# Substitutions in a minibinder against a Streptomyces antibiotic biosynthesis monooxygenase

The target is an antibiotic biosynthesis monooxygenase from Streptomyces, or possibly one domain of it.

Target sequence: MSAEQPGPTTSGPATFVNSFTLHTTPEEFEEVFARTARFLEDRPGFLGYSLVRHVDEPDRYVNIARWADPAAFRAAVTDAGFVPHAQALRAISTSSANLYVERRTVTAETR

Starting minibinder sequence: SNKEFLKKQVANLKVLLKKLIPRLIERGKKDKVEEIVLKNIDEDKQFLKEVLAHQLKDSGEEIKKNIDKEIEKEFKKLRKKIKKEIKKELKANS

Co-folded model of the target and the binder:
């Protein structure tokens, strides 16, 4: 009766997490990041992002972005127009990125 | 062409990396310059491979193989040139 277990693929949103260590000021990084974000905001399937900074270490940032699915993310980051944005970020920071599919999302109501 | 696009992007990267080297030194990361810069080169190489693979997804295998060889060639040259630049900048700031 039991069929093969489904793989991890899903049609649900993908979450992209990119952790940055800066080699420039937070102000310059946020300006470059904002230009990158404006490009990505116009790509099909972009849902939104949060750029966060470590509470104690001002050179540590994380971008948490949501996309309609992994294919939408891959199409956006393989667009030739993204290349100069990726290069600009790489010139001022070092980062580690991963793409995840969403498994569970819970939002608590504010009391 | 694909070769012209690649060469333009590698040239842009070279300019950016030459600016990154003194920036790392100024921020007290002198002992990490080569590690950081070469890692960034390797990551941009992999990224450009993915971009060009996507652009060429409907192309014949010969075209795909030719661009892969060109990517390797351009990044080997870039890596060599940047390593020389790092040594020059570290010497100038010793």
């Amino acid at each position: 009766m039991s069929a093969e277990q489904p793989g991890p693929t899903t049609s649900g949103p993908a979450t992209f997490v990119n952790s940055f260590t800066l080699h420039t000021t937070p102000e310059e990084f946020e300006e470059v990041f904002a230009r990158t974000a404006r490009f990505l905001e116009d790509r099909p399937g972009f849902l939104g992002y949060s750029l966060v900074r470590h509470v104690d270490e001002p050179d540590r940032y994380v971008n948490i972005a949501r996309w309609a699915d992994p294919a939408a993310f891959r199409a956006a980051v393989t667009d030739a127009g993204f290349v100069p944005h990726a290069q600009a970020l790489r010139a001022i920071s070092t980062s580690s990125a991963n793409l995840y599919v969403e498994r569970r999302t819970v939002t608590a109501e504010t009391r | 062409s694909n070769k012209e696009f690649l060469k333009k992007q590698v040239a842009n990267l070279k300019v950016l990396l030459k600016k990154l080297i003194p920036r790392l030194i100024e921020r007290g990361k002198k002992d990490k310059v080569e590690e950081i810069v070469l890692k960034n080169i390797d990551e941009d190489k992999q990224f450009l491979k993915e971009v060009l693979a996507h652009q060429l997804k409907d192309s014949g295998e010969e075209i795909k193989k030719n661009i892969d060889k060109e990517i390797e060639k351009e990044f080997k040259k870039l890596r060599k040139k940047i390593k020389k630049e790092i040594k020059k900048e570290l010497k100038a700031n010793s």

All structures and effects on binding described here are computed rather than measured.

## L16M and D44W

The starting design is the initial template, the best design so far against which a variant is judged. Its L16, in helix 1, lies against target Q87 and A91, while D44, in helix 2, hydrogen-bonds to target Q87 and forms a salt bridge with target R90. Together, L16M and D44W are predicted to diminish binding greatly.

M16 keeps only the contact with A91. W44 spreads over target V83, A86, Q87 and R90, and binder E43 takes over the salt bridge. Burying polar groups under an indole may be costly, but either substitution could be responsible.

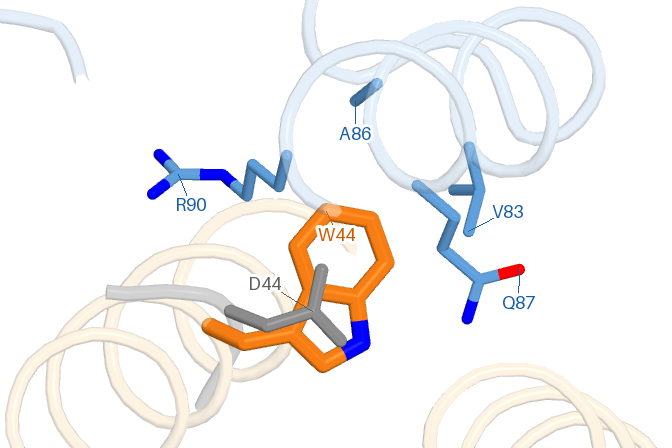
D44W beside target V83, A86, Q87 and R90, with the old side chain in gray, the new one in orange and target residues in blue. Dashes in these pictures mark polar contacts in a single prediction; the description keeps to bonds found in a majority of the models.

## K29D

K29, in the binder's loop, rests against target H23 and hydrogen-bonds both to it and to the backbone of target L22. The calculation disfavors K29D.

D29 makes no lasting contact, although binder R27 picks up a bond to the L22 backbone. Aspartate is probably too short to reach these partners, and it cannot donate a hydrogen bond to a backbone carbonyl as lysine can.

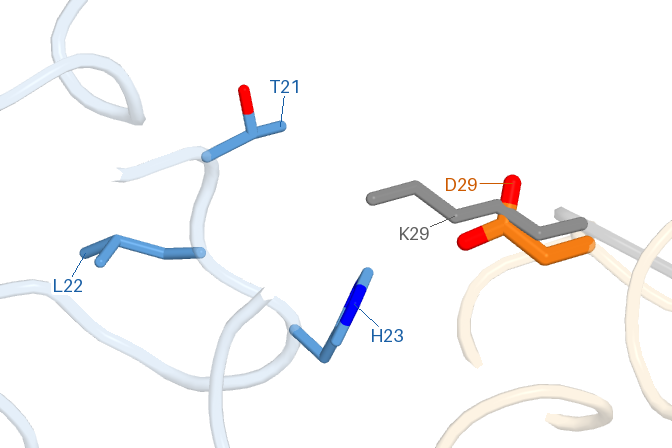
K29D with target T21, L22 and H23.

## N40F

Binder N40, in helix 2, sits against target R90 and hydrogen-bonds to its backbone. With N40F, the variant is expected to be a weaker binder.

F40 touches target Q87, R90 and A91 but cannot form that bond. Elsewhere, binder Q55 loses its bond to the backbone of target T78, and binder R27 gains one to the backbone of target H23. These distant changes suggest that the bulky ring shifts how the binder sits.

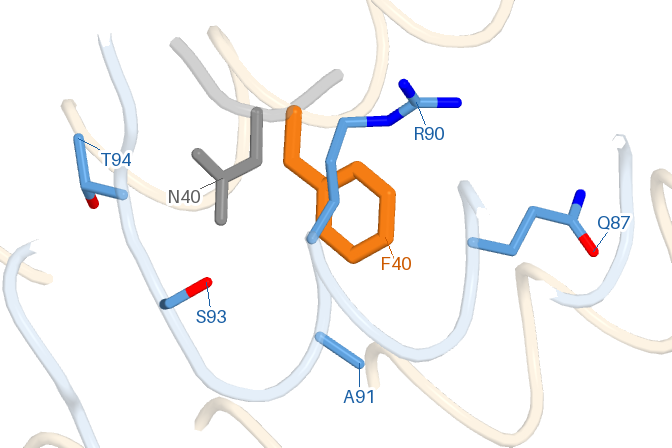
N40F with target Q87, R90, A91, S93 and T94.

## N40L and E43D

This variant replaces N40, the partner of the target R90 backbone, with leucine and shortens binder E43, which only grazes target R90 and S95. The pair is predicted to be harmless, with no clear gain.

L40 stays against R90 without the hydrogen bond, and D43 remains marginal. Unless the substitutions offset each other, that bond is dispensable, which points to size or shape as the difficulty with phenylalanine.

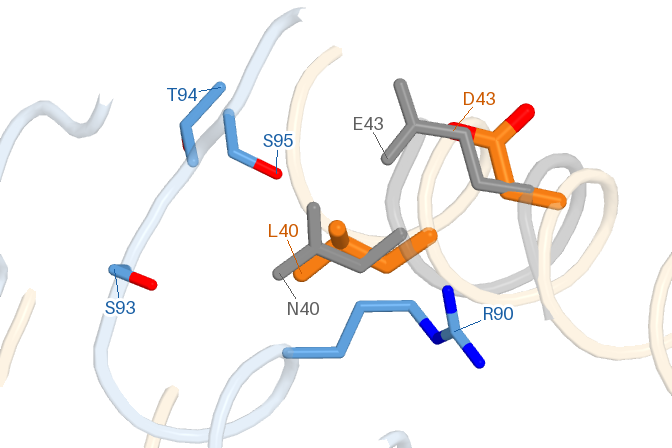
N40L and E43D with target R90, S93, T94 and S95.

## F5H and L20F

In binder helix 1, F5 touches target A80, and L20 lies against target H23 and A91. Combining F5H with L20F is predicted to be harmful.

H5 has no persistent partner, whereas F20 keeps the leucine's contacts and adds target I92. Binder L13 now meets target Q87, but binder Q9 loses its backbone hydrogen bond to that residue. Lost nonpolar contact at position 5 and crowding at position 20 are both plausible causes.

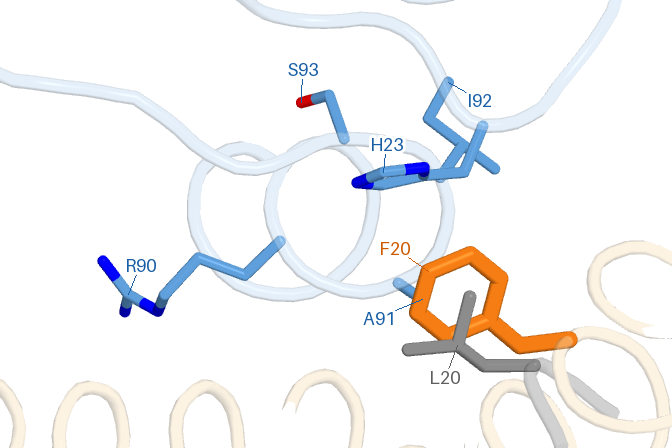
L20F with target H23, R90, A91, I92 and S93.

## Q9M

Q9, in binder helix 1, contacts target V83 and makes a backbone hydrogen bond with target Q87. Q9M is predicted to boost binding greatly, and the variant becomes the template.

M9 has the same partners, so the pattern of contacts does not explain the gain. Methionine is about as long as glutamine but nonpolar, and probably suits the valine surface better than an amide that must shed water. The backbone bond survives the exchange.

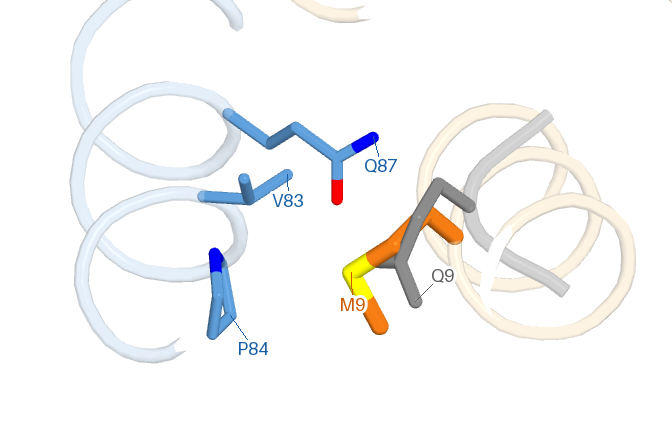
Q9M with target V83, P84 and Q87.

## M9T and D44N

The template's M9 covers target V83, and its D44 engages target Q87 and R90. Introducing M9T and D44N gives what is expected to be a weaker binder.

T9 retains the backbone bond to Q87 but no longer reaches V83, and binder L48 also loses touch with that valine. Uncharged N44 forms no salt bridge and only brushes Q87 and R90. Nonpolar contact and charge pairing disappear together, so either may account for the result.

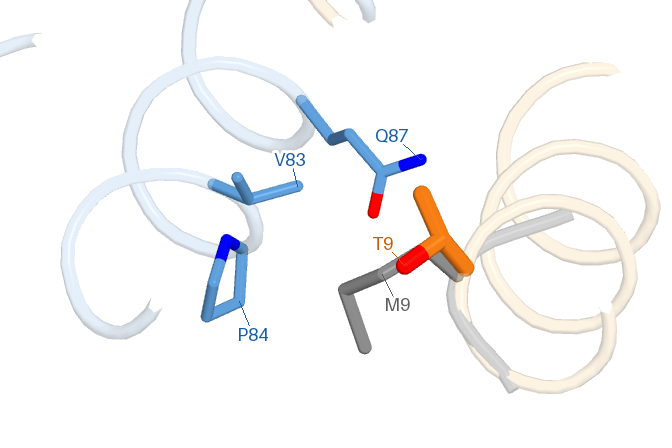
M9T with target V83, P84 and Q87.

## R23D and N40Y

Binder R23, in helix 1, lies along target H23 and T24 and forms a salt bridge with target E28, while binder N40 bonds to the target R90 backbone. The calculation strongly disfavors R23D with N40Y.

D23 makes no stable contact and puts a negative charge where a positive one complemented E28. Binder L20 and L24 both leave target H23, and L20 also leaves target A91. Y40 hydrogen-bonds to the backbone of target Q87 and A91. Charge repulsion and the added bulk could each loosen the interface.

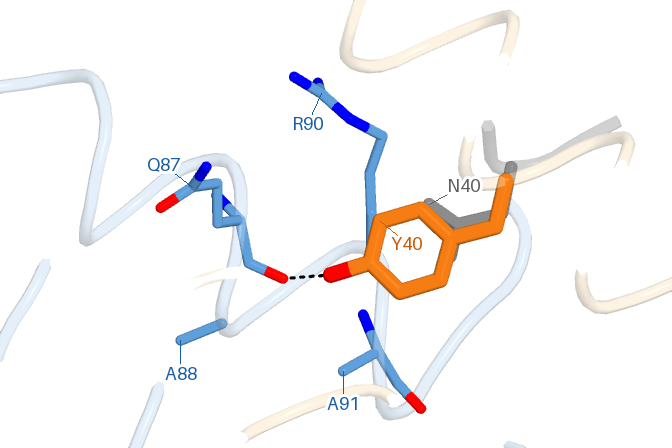
N40Y with target Q87, A88, R90 and A91.

## L16F

Binder L16 fits against Q87 and A91 on a target helix. On its own, L16F is predicted to be very harmful.

F16 keeps both contacts and adds target A88, while binder R23 loses contact with target T24. Alanines leave a shallow surface close to the helix backbone, and a rigid ring probably holds the two proteins apart where leucine fits.

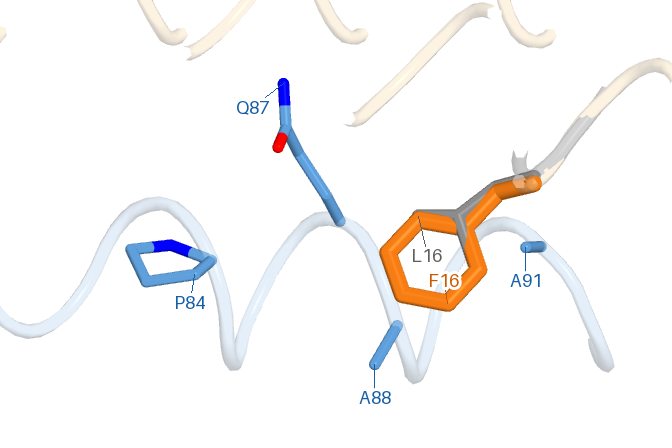
L16F with target P84, Q87, A88 and A91.

## M9Q and K49H

M9Q restores glutamine at the binder position facing target V83, and K49H alters a helix 2 residue with no regular target contact. This combination is predicted to diminish binding sharply.

Q9 keeps the contact with V83 and the backbone bond to target Q87, but binder N12 loses a hydrogen bond to Q87. H49 stays clear of the target. Since Q9M alone brings a large predicted gain, its reversal is the likely cause.

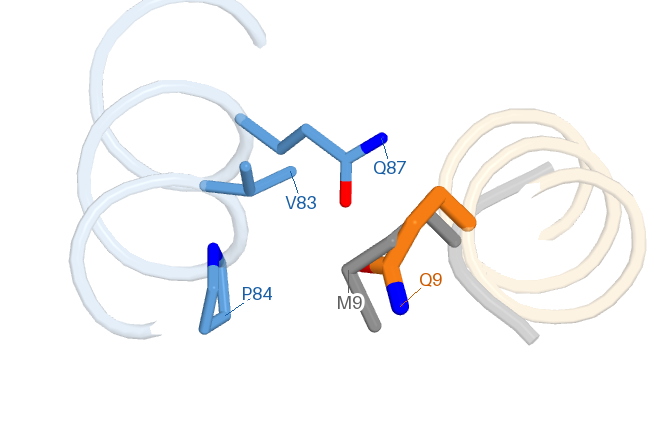
M9Q with target V83, P84 and Q87.

## M9Q and D44N

Here the replacement of binder M9, against target V83, accompanies that of binder D44, which pairs with target R90. The variant is expected to be a much weaker binder.

Q9 keeps the methionine's partners, while N44 scarcely meets target Q87 or R90. Binder N12 again loses its bond to Q87, and binder N40 loses its packing against R90, although binder K29 gains contact with target H23. The reversion could suffice, leaving the cost of D44N uncertain.

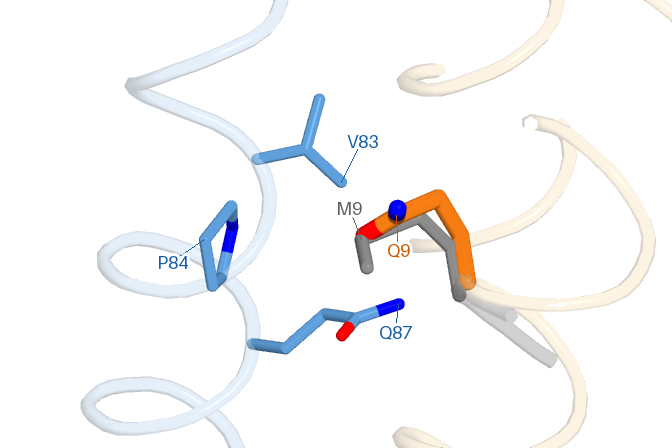
M9Q shown against target V83, P84 and Q87.

## R23K and L24Y

Binder R23 contacts target H23, T24 and E28, and its neighbor L24 also touches target H23. R23K with L24Y is disfavored by the calculation.

K23 preserves the salt bridge to E28 but not the contacts with H23 and T24. Y24 stays on the histidine, yet binder L20 loses it, and binder R27 loses its salt bridge with target D59. Keeping the charge is not enough in this pair, perhaps because arginine's broad surface matters or because tyrosine displaces its neighbors.

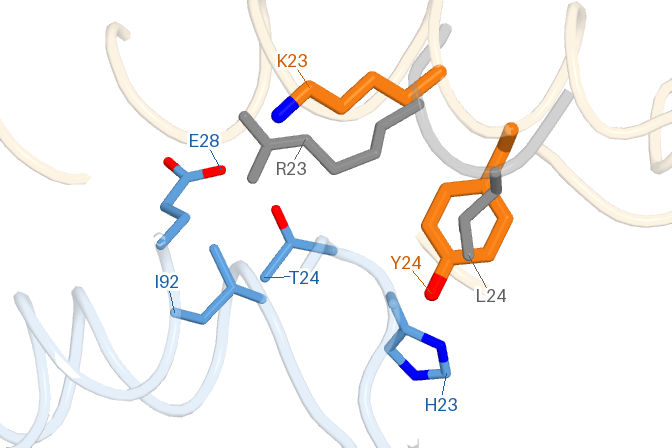
R23K and L24Y with target H23, T24, E28 and I92.

## L13S

L13, in binder helix 1, makes only glancing contact with target Q87. L13S is predicted to leave binding essentially unchanged.

S13 is equally peripheral. Binder R23 gains a hydrogen bond to the target A91 backbone and binder E43 settles against target R90, while binder D44 leaves Q87 and binder F47 leaves R90. These shifts appear to balance, suggesting that position 13 needs no large side chain.

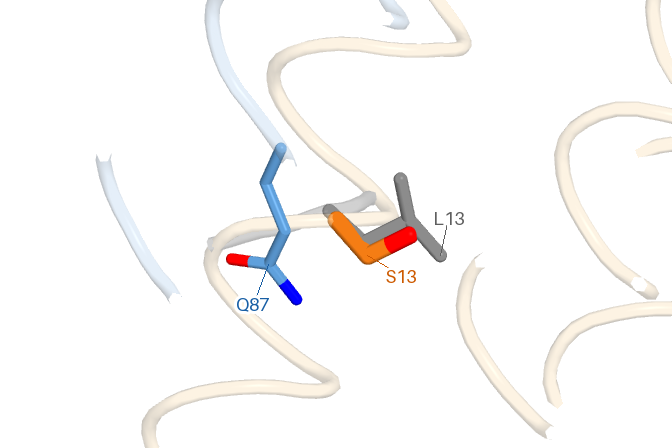
L13S beside target Q87.

## N40Y

Tyrosine now replaces binder N40, with its bond to the target R90 backbone, in an otherwise unchanged template. A large drop in binding is predicted.

Y40 contacts target R90 and A91 and hydrogen-bonds to the backbone of Q87 and A91, so new bonds do not guarantee a better design. As with phenylalanine, the ring may be too bulky for this site. N40Y could alone account for the earlier result with R23D, whose own cost remains unknown.

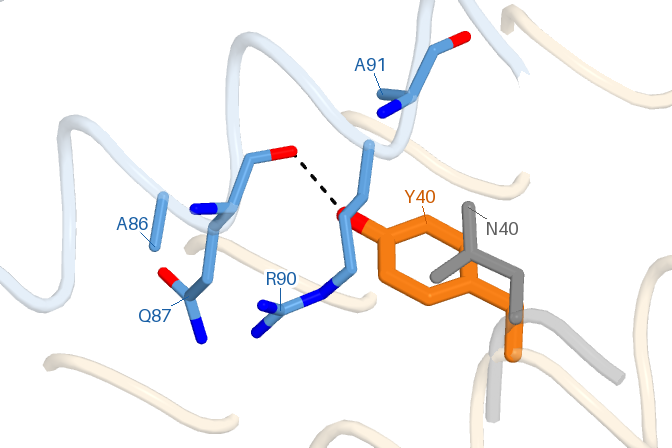
N40Y with target A86, Q87, R90 and A91.

## L13A and F47Q

Binder L13 skims target Q87, whereas F47, in helix 2, lies across target V77, F82, V83, A86 and R90. L13A with F47Q is favored by the calculation, and this variant becomes the template.

A13 remains marginal, and Q47 keeps V83 while hydrogen-bonding to R90. As with L13S, binder R23 bonds to the target A91 backbone, binder E43 meets R90 and binder D44 leaves Q87. Binder K29 also gains contact with target H23, and R23 loses target T24. Smaller side chains may let the helices settle more closely, but neither substitution can be credited alone.

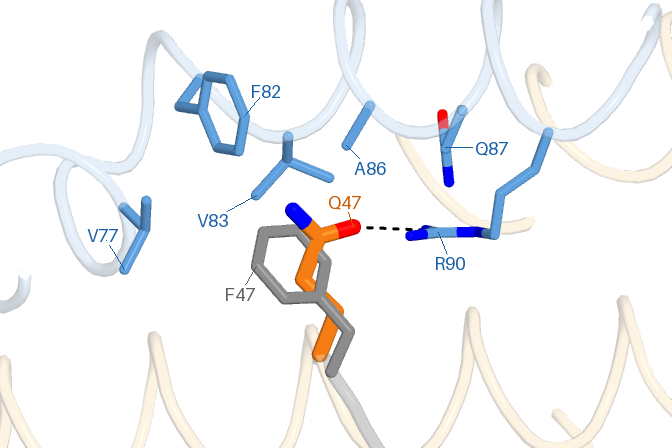
F47Q with target V77, F82, V83, A86, Q87 and R90.

## Q47Y

The template's Q47 touches target V83 and hydrogen-bonds to target R90. Q47Y is predicted to be neither helpful nor harmful, so glutamine stays.

Y47 contacts target V83 and A86 and bonds to the target V77 backbone. Binder D44 regains target Q87, while binder E43 loses its packing on R90 and binder V51 loses target A80. The site evidently has room for a ring, with gains and losses that seem to cancel.

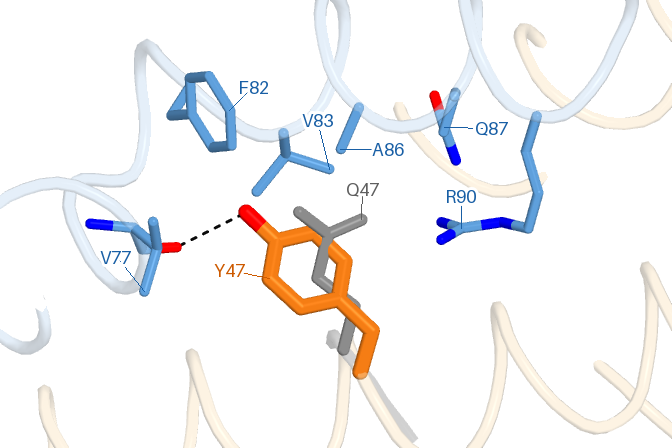
Q47Y with target V77, F82, V83, A86, Q87 and R90.

## A13V

Binder A13 hardly reaches target Q87. The calculation is indifferent to A13V, and alanine is retained.

V13 and binder M9 now both pack against Q87, while binder R23 trades its bond to the target A91 backbone for contact with target T24. Position 13 again behaves as a tolerant edge of the interface.

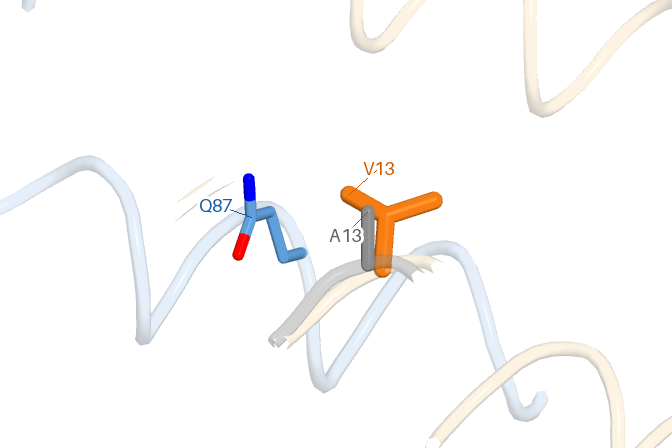
A13V beside target Q87.

## Q47M

Q47M removes the binder amide that lies by target V83 and bonds to target R90. The variant is expected to bind about as well as the template, which is kept.

M47 lies against target V83, A86 and R90, and binder D44 recovers its hydrogen bond to target Q87. Together with Q47Y, this suggests that other contacts can replace the bond to R90.

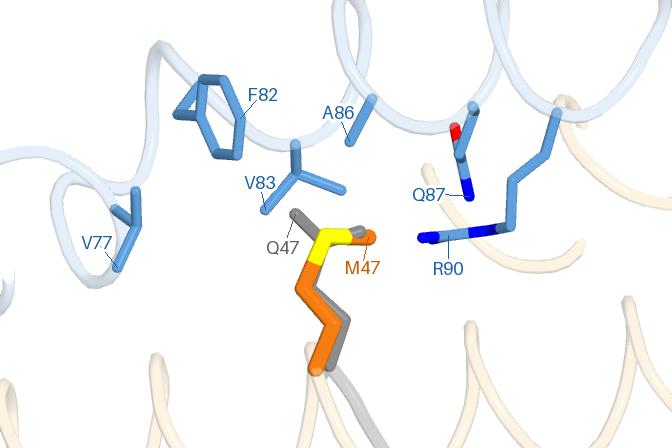
Q47M with target V77, F82, V83, A86, Q87 and R90.

## The resulting design

The best design carries Q9M, L13A and F47Q. It has a confidently modelled interface and is predicted to bind much more strongly than the starting design.

Final sequence: SNKEFLKKMVANAKVLLKKLIPRLIERGKKDKVEEIVLKNIDEDKQQLKEVLAHQLKDSGEEIKKNIDKEIEKEFKKLRKKIKKEIKKELKANS

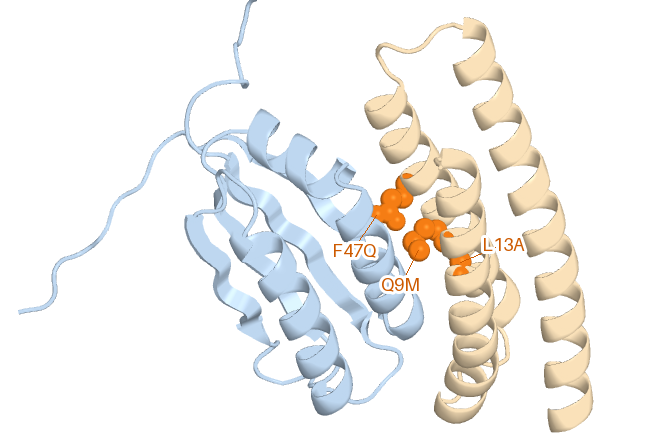
The whole final complex, with the target in pale blue, the binder in pale orange and side chains that differ from the start as orange spheres.

## What the target asks of a binder

The predictions favor nonpolar cover for target V83, above all methionine at binder position 9, with F5, L48 and V51 around it. Along the target helix bearing Q87, R90 and A91, they favor moderate size: leucine at binder position 16 and asparagine, or possibly leucine, at 40. Aromatic rings at either position are disfavored even though they add contacts. Every variant replacing binder D44, the salt-bridge partner of R90, is also disfavored, although each carries a second substitution.

Around target H23, the predictions favor keeping lysine at binder position 29 rather than aspartate. Less directly, they support L20 and L24 against the histidine, and R23 and R27 opposite target E28 and D59. Binder positions 13 and 47 appear more permissive: small side chains suffice at 13, and glutamine, tyrosine and methionine are predicted to serve about equally at 47.